# Fitting a nanobody to Immunity protein 50

A helical tryptophan is the landmark of this site on Immunity protein 50, from Paenibacillaceae. Beside it run strands that mix oily side chains with acidic ones, bordered by loops bearing serines and a phenylalanine.

Target sequence: MNITIEDNQLVYIYLKNQEKYIYFTGTKSSVKCYFQLDDDNNWVGIRIAKEYSYGGAPLLPEVGQIDYINFEGTVQEDEHNILITFDTYSKVCRELEQDCNLDLIPEGIYGIEIILWLANVDWKKEKIQKYIIVDI

Starting nanobody (VHH): EVQLVESGGGLVQAGESLRLSCAASGSLSSFSLWGWYRQPPGKQREGVAAINSDDKTYYAESVKGRFAISKANAKNTVYLQMNSLRPEDTAVYYCKVHIFFKSYWGQGTQVTVSS

Co-folded model of the target and the binder:
């Protein structure tokens, strides 16, 4: 898993290998997500709320396979949520609702863009340093 | 290959208004976030306002209620209406568009607010 951060306001999570030629099938915008923090305000995971059409059809694709061998967390997916935990030792103590965009490929979710406008909370990067490839 | 050109900056008195424009060249068939950042003198660059492809808007707390972002899709342009300007709003204002995992930046336009 690779993460880029711009101005502490735009975060991108890569779930698929960036070096491959990628055929994007679309973007799901304004998806409700939850920025998950531990008791020291470290970012430790993300929960994406699933949405369904009036007829009960899912509006979000399945996550698909995570390409990266450096990923030490878990992906859990059920009827209501996609839950990505960045490691197995972190405890979620609170959540902050944020908007996200999902970039899609035929194999599932390529990446997750999180738009952060945090007026009241400082968040920490210590638990995700191993995933950060760009922080500017 | 997106190029952004900012305009509308200048010198104004506190309490006055300015409107910034950011015109994009090239194809913007999709984008995730298009908006404005500023760099105050001697400080780090900070987010100001942004709009997504669904017209949802985002604002820094310091500008809420004073600034308004909008876009004109037919003109491939985003605007920042800046009202009730304060000396603290003095900065170089940059336009940025984010398309998938790439950001494209403008060259910046100076806004100076005198007391």
């Amino acid at each position: 898993m690779n993460i880029t951060i711009e101005d502490n306001q735009l975060v991108y999570i890569y779930l698929k290998n960036q070096e491959k030629y990628i055929y994007f099938t679309g973007t799901k915008s304004s998806v409700k997500c939850y920025f998950q923090l531990d008791d020291d305000n470290n970012w430790v995971g993300i929960r994406i709320a699933k949405e369904y059409s009036y007829g009960g059809a899912p509006l979000l694709p399945e996550v698909g396979q995570i390409d990266y061998i450096n990923f030490e967390g878990t992906v859990q997916e059920d009827e209501h949520n996609i839950l990505i935990t960045f490691d197995t030792y972190s405890k979620v103590c609170r959540e902050l609702e944020q908007d996200c965009n999902l970039d899609l490929i035929p194999e599932g979710i390529y990446g997750i863009e999180i738009i952060l406008w945090l007026a009241n909370v400082d968040w920490k990067k210590e638990k995700i340093q191993k995933y950060i490839i760009v922080d500017i | 290959e997106v190029q952004l050109v900012e305009s509308g900056g200048g010198l104004v008195q506190a309490g006055e208004s300015l409107r910034l424009s950011c015109a994009a060249s090239g194809s913007l068939s999709s984008f995730s976030l298009w908006g404005w950042y500023r760099q105050p003198p001697g400080k780090q660059r900070e987010g100001v306002a942004a709009i997504n492809s669904d017209d949802k808007t985002y604002y820094a707390e310091s500008v809420k209620g004073r600034f308004a972002i909008s876009k004109a899709n037919a003109k491939n342009t985003v605007y920042l209406q800046m009202n009730s300007l304060r000396p603290e709003d003095t900065a170089v204002y940059y336009c940025k568009v984010h398309i998938f995992f790439k950001s494209y930046w403008g060259q910046g336009t100076q806004v100076t607010v005198s007391s």

Residues are numbered sequentially along each chain. Every structure and binding outcome here is computed, and none is measured.

At the start, the binder's CDR1 loop lies against target N101, E113 and I115. CDR2 reaches target S29, S30, D99 and W117, while CDR3 meets the target's aromatic patch of Y12, Y14, F24 and Y110. Each candidate makes one change to the best design so far, and that change is carried forward only if predicted binding improves.

## CDR2 between the helix and the serine loop

The first candidate is Y58V. The binder's tyrosine hydrogen-bonds to target D99 and rests against target I115 and W117. Predicted binding is reduced. No reliable pose emerges, so the valine's contacts are unknown. A short, branched side chain may be a poor substitute for the ring and its hydroxyl.

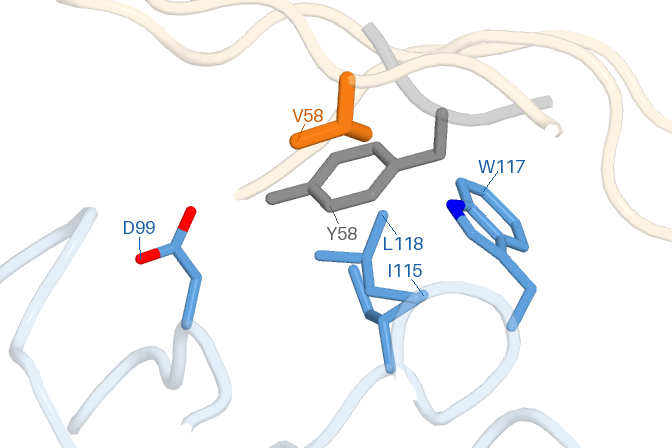
Y58V near target D99, I115, W117 and L118, with the old side chain gray, the new one orange and target residues blue. The close-ups each come from a single predicted structure, whose polar contacts are dashed; the discussion ignores those that don't recur across predictions.

D54E lengthens a CDR2 aspartate that hydrogen-bonds to target S30. The change is predicted to be harmless, but it brings no gain and is not kept. Glutamate makes the same bond, which suggests that either acid can reach the serine.

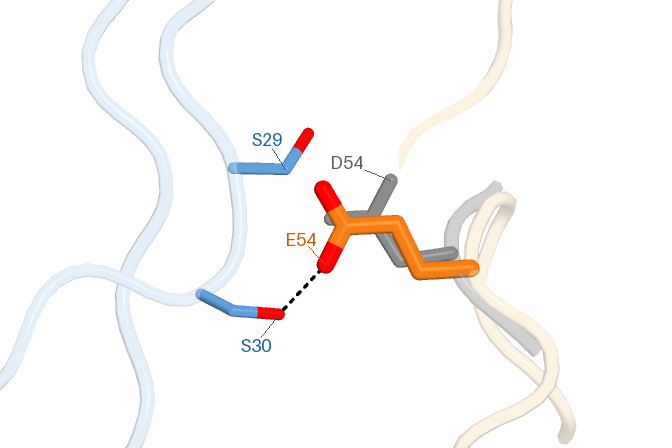
D54E beside target S29 and S30.

Y58A cuts the tyrosine touching target D99, I115 and W117 back to a methyl group. Predicted binding is essentially unchanged, and tyrosine stays. The pose shifts, bringing the alanine against target L118 and binder L33 against target W117. Binder Y37 gains a hydrogen bond to target Q9, while binder S32, G47 and N52 lose bonds to the target. The new contacts may offset the lost ones.

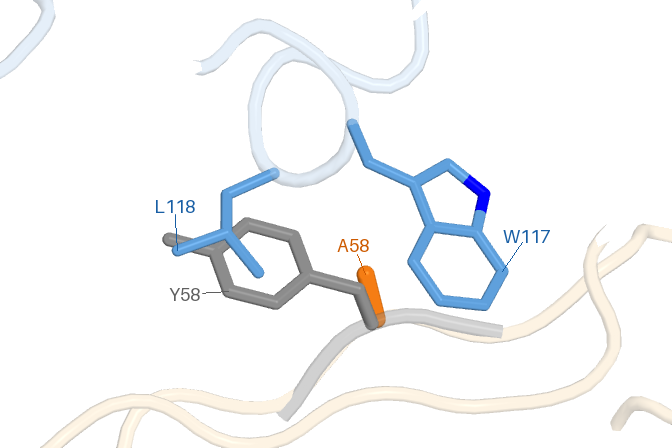
Y58A near target W117 and L118, with the old binder laid onto the new pose.

## CDR1 over the strands

L33F puts an aromatic ring in place of a CDR1 leucine that leans on target I115. Predicted binding is greatly improved, and this becomes the best design so far. Phenylalanine keeps that contact and extends across target N101 and E113. Nearby, binder N52 gains a hydrogen bond to target N101, and binder D54 settles against target S29. The broad, flat ring probably covers strand surface that leucine cannot reach.

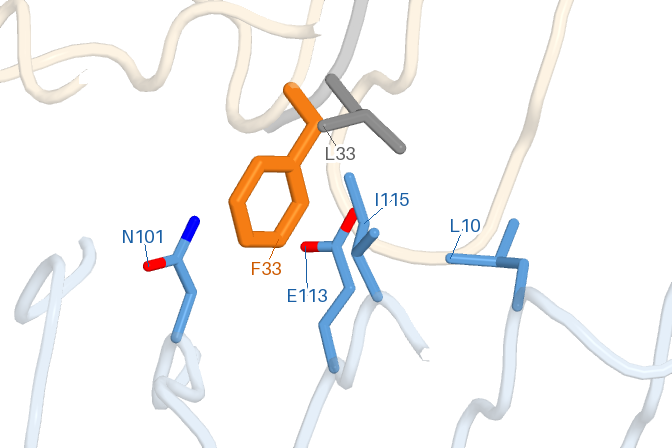
L33F with target L10, N101, E113 and I115.

## The margins of CDR2 and CDR3

Y59L replaces a CDR2 tyrosine that only grazes target W117. This candidate is expected to be a weaker binder. Leucine grazes the same residue, so the contacts do not explain the loss.

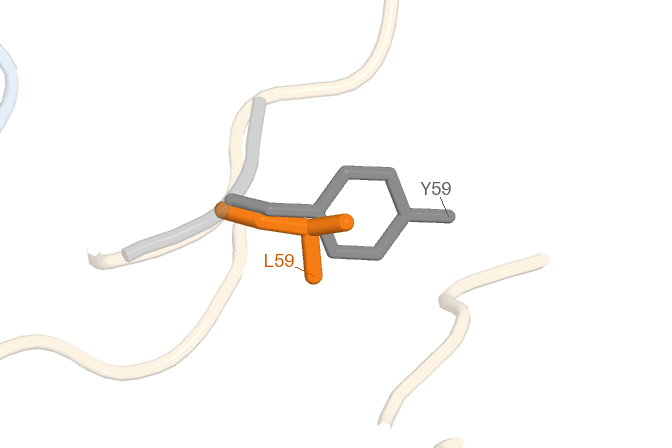
Y59L, with no target residue close enough to be drawn.

I99V removes a methyl group from a CDR3 residue that has no lasting contact with the target. The predicted effect is positive, and the change joins L33F. Valine has no lasting contact either, but binder R45 gains a backbone hydrogen bond to target Q9, and binder Y58 trades target W117 for L118. The benefit seems indirect, perhaps arising from how CDR3 sits.

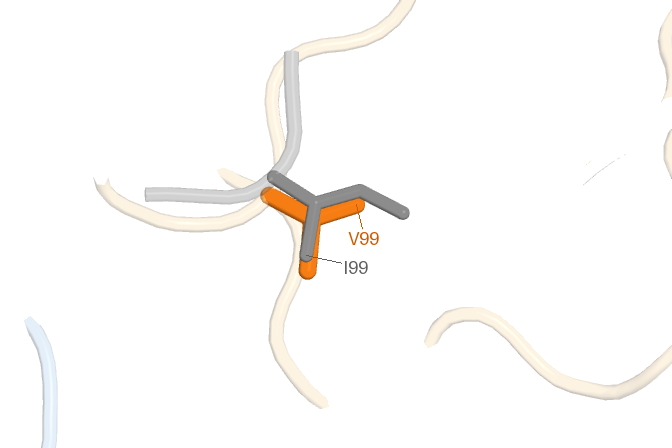
I99V, with no target residue near enough to show.

## Around the acidic patch

S32D places an acid in CDR1, where serine touches target N101 and hydrogen-bonds to target E113. It is predicted to be harmful. Aspartate finds a hydrogen bond to target T27, but lies close to the negative charges of target D103 and E113. Binder Y37 also loses its hold on target L10 and W117. Charge repulsion plausibly outweighs the new bond.

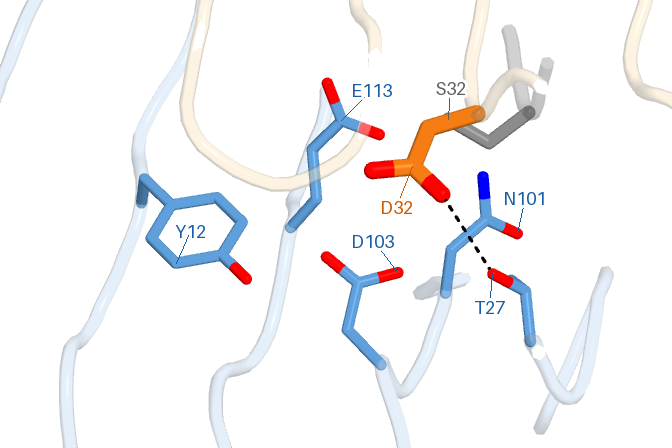
S32D among target Y12, T27, N101, D103 and E113.

S32K gives a long, positive side chain to the same position, replacing the serine bonded to target E113. Predicted binding is sharply reduced. Lysine forms a salt bridge with target D103, yet the serine's bond disappears and binder F33 moves off target N101 and E113 toward W117. Since both charges fare badly, the likely requirement is a small, neutral hydrogen-bond donor that leaves room for the neighboring ring.

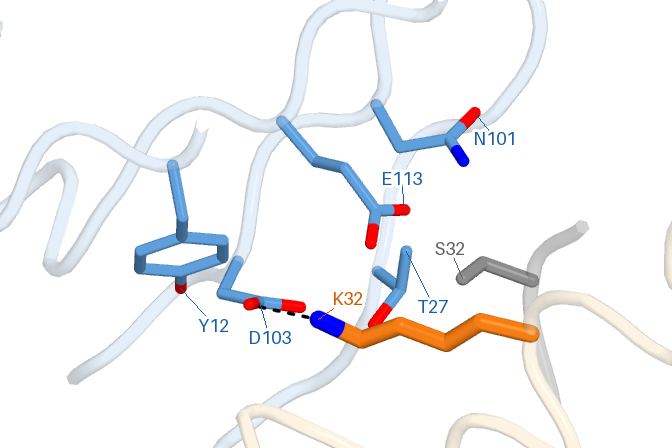
S32K among target Y12, T27, N101, D103 and E113.

F100H alters a CDR3 ring that lies against target F24 and D103. The predicted effect is strongly negative. Histidine retains only the contact with target F24, and binder Y37 loses its hydrogen bond to target W117. A smaller, more polar ring probably covers this spot less well.

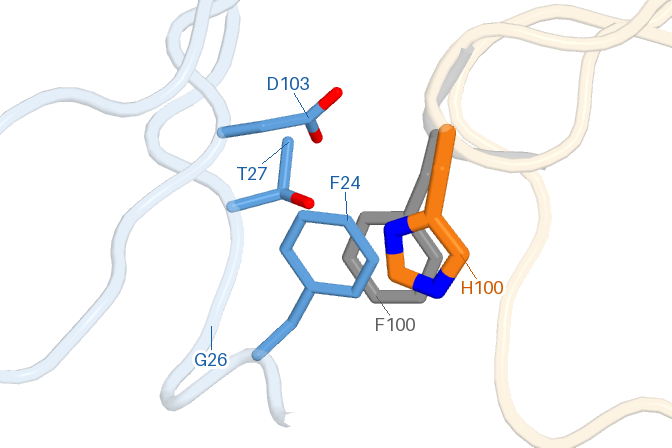
F100H beside target F24, G26, T27 and D103.

## From the serine loop across the strands

D54L swaps in a hydrocarbon for the aspartate that touches target S29 and hydrogen-bonds to target S30. A much weaker binder is expected. Leucine still touches target S29, but its side chain cannot hydrogen-bond. The bonds from binder N52 to target N101 and from binder Y58 to target S30 also vanish. Together with the tolerated glutamate, this points to a polar network that needs an acceptor here.

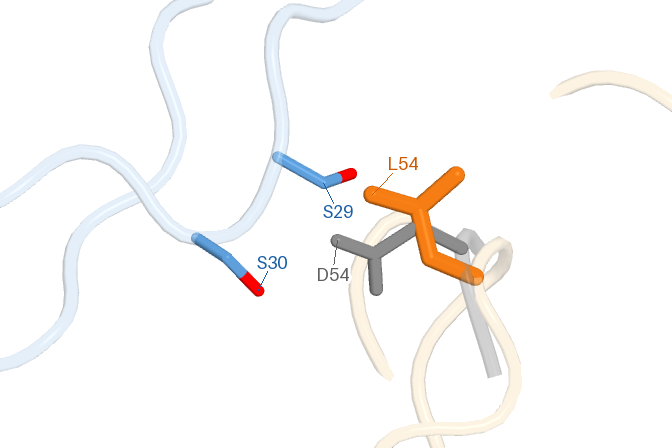
D54L beside target S29 and S30.

H98F changes a CDR3 histidine that, in the best design so far, only brushes target E113 and I115. Predicted binding is about the same, so histidine remains. Phenylalanine rests on target E113, and binder S103 gains a hydrogen bond to target E6, while binder K96 loses its salt bridge to that residue. The gains and losses appear to cancel.

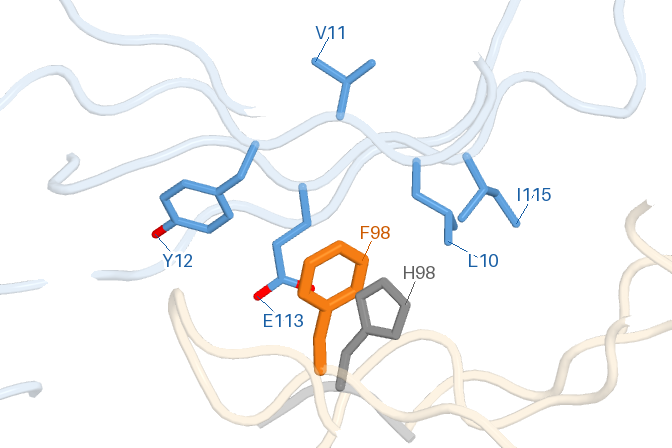
H98F with target L10, V11, Y12, E113 and I115.

Y58N returns to the CDR2 tyrosine, which now hydrogen-bonds to target S30 and D99 and lies against target D99 and L118. The change is predicted to be very harmful. As with valine, the pose is too uncertain to interpret. Asparagine may lack the reach to link these partners, but size alone cannot be the explanation, because alanine is tolerated in the starting design with a shifted pose.

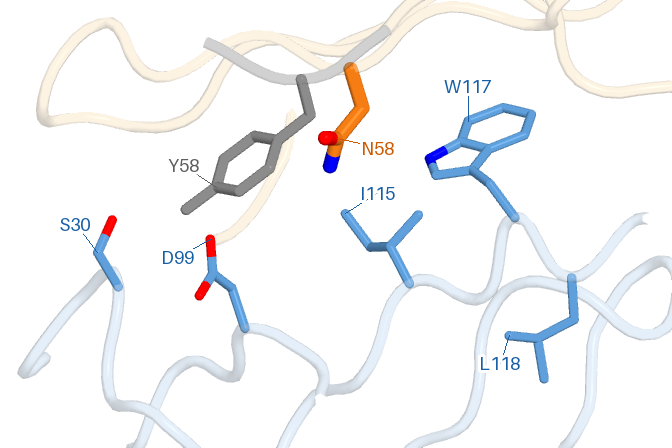
Y58N with target S30, D99, I115, W117 and L118.

F33L restores the original leucine where the ring spans target N101, E113 and I115, this time with binder V99 present. Predicted binding is greatly reduced. Leucine reaches only target I115. Binder Y37 loses its contact with target L10 and its bond to target W117, and binder R45 loses its backbone bond to target Q9. The ring thus seems to help seat the framework too.

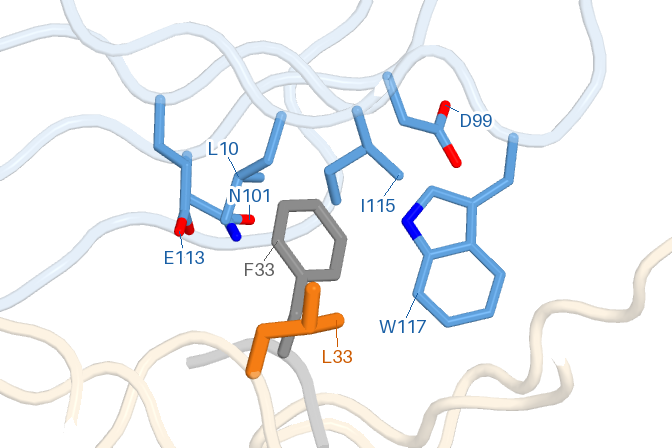
F33L with target L10, D99, N101, E113, I115 and W117.

## The rim of the site

F100N puts a small amide in place of the CDR3 ring touching target F24 and D103. The predicted effect is negative. Asparagine makes no persistent contact, although binder F101 now meets target D103 and binder H98 meets target Y12. Both replacements at this position suggest that a large nonpolar face is preferred. The neighbors' new contacts may be why asparagine costs less than histidine.

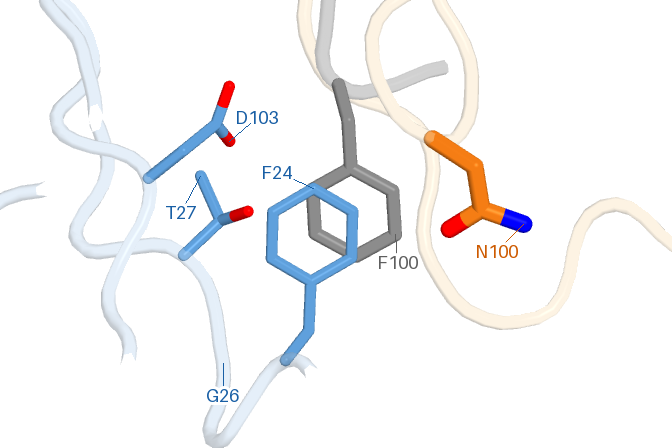
F100N beside target F24, G26, T27 and D103.

Y59H exchanges one ring for another at the CDR2 position that skims target W117 and L118. This candidate is expected to bind much more weakly. Histidine still skims target W117, while binder Y37 loses its bond to that tryptophan and its contact with target L10. The position's own contacts explain little. Since leucine also fares worse, tyrosine may support the binder's local structure.

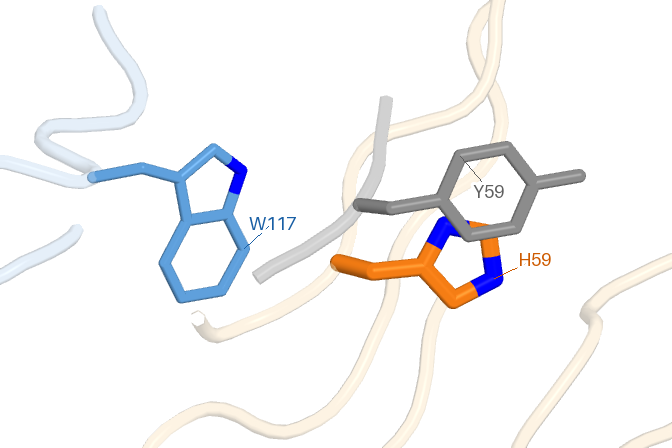
Y59H near target W117.

S103N lengthens a CDR3 serine that now makes only glancing contact with target E6. Predicted binding is improved, and the change is kept. Asparagine hydrogen-bonds to target E6, while binder K96 moves its salt bridge from target E6 to E113. Binder S30 also gains a bond to target T27, and binder F33 reaches target L118. The longer amide may satisfy the glutamate and free the lysine for another partner.

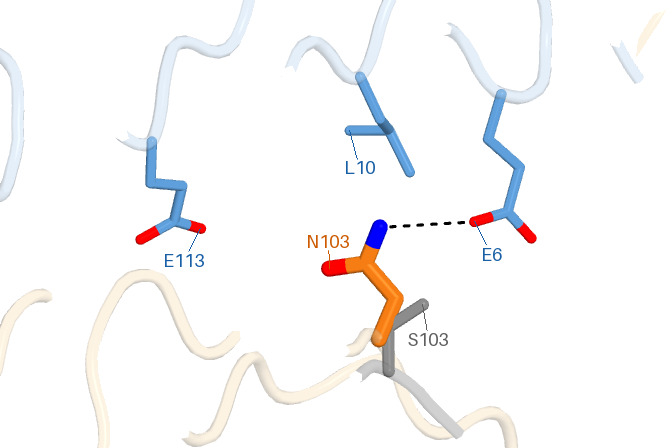
S103N with target E6, L10 and E113.

## The whole interface

The best design overall is L33F+I99V+S103N, which is expected to be a much stronger binder than the starting nanobody. Its interface is predicted with confidence.

Final sequence: EVQLVESGGGLVQAGESLRLSCAASGSLSSFSFWGWYRQPPGKQREGVAAINSDDKTYYAESVKGRFAISKANAKNTVYLQMNSLRPEDTAVYYCKVHVFFKNYWGQGTQVTVSS

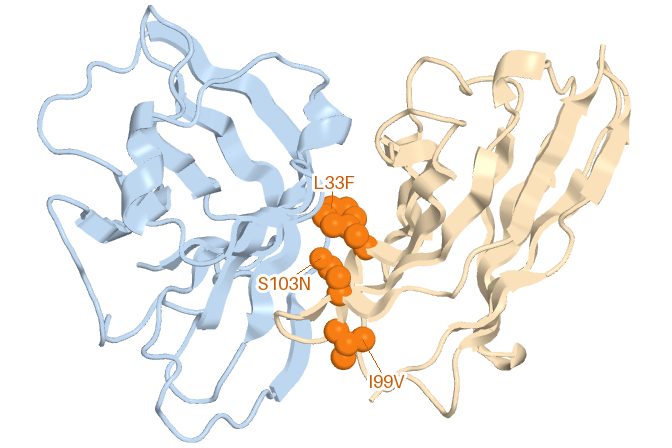
The final complex, with the target pale blue, the binder pale orange and the side chains of L33F+I99V+S103N as orange spheres.

The predictions favor a binder that lays aromatic rings across this target. Binder F33 covers the strands around target N101, E113 and I115, and it outperforms leucine by a wide margin in both comparisons. Binder F100 meets target F24 and D103, and binder Y58 links target S30 and D99 to the helix at L118. Binder F101 on the aromatic patch and framework Y37 against target W117 also carry the modelled interface, although no candidate tests them.

Around those rings, the predictions favor polar side chains of suitable length: a small serine at binder position 32 for target E113, an acid at 54 for target S30, and asparagine at 103 for target E6. They also prefer valine at binder position 99 and tyrosine at 59, despite little or no direct contact.

The changes to avoid in the binder, by these predictions, are a charge of either sign at 32, leucine at 33 or 54, valine or asparagine at 58, leucine or histidine at 59, and a smaller, polar residue at 100. Even on this acidic surface, a new salt bridge is not expected to pay when it costs a well-placed hydrogen bond and displaces a neighboring ring.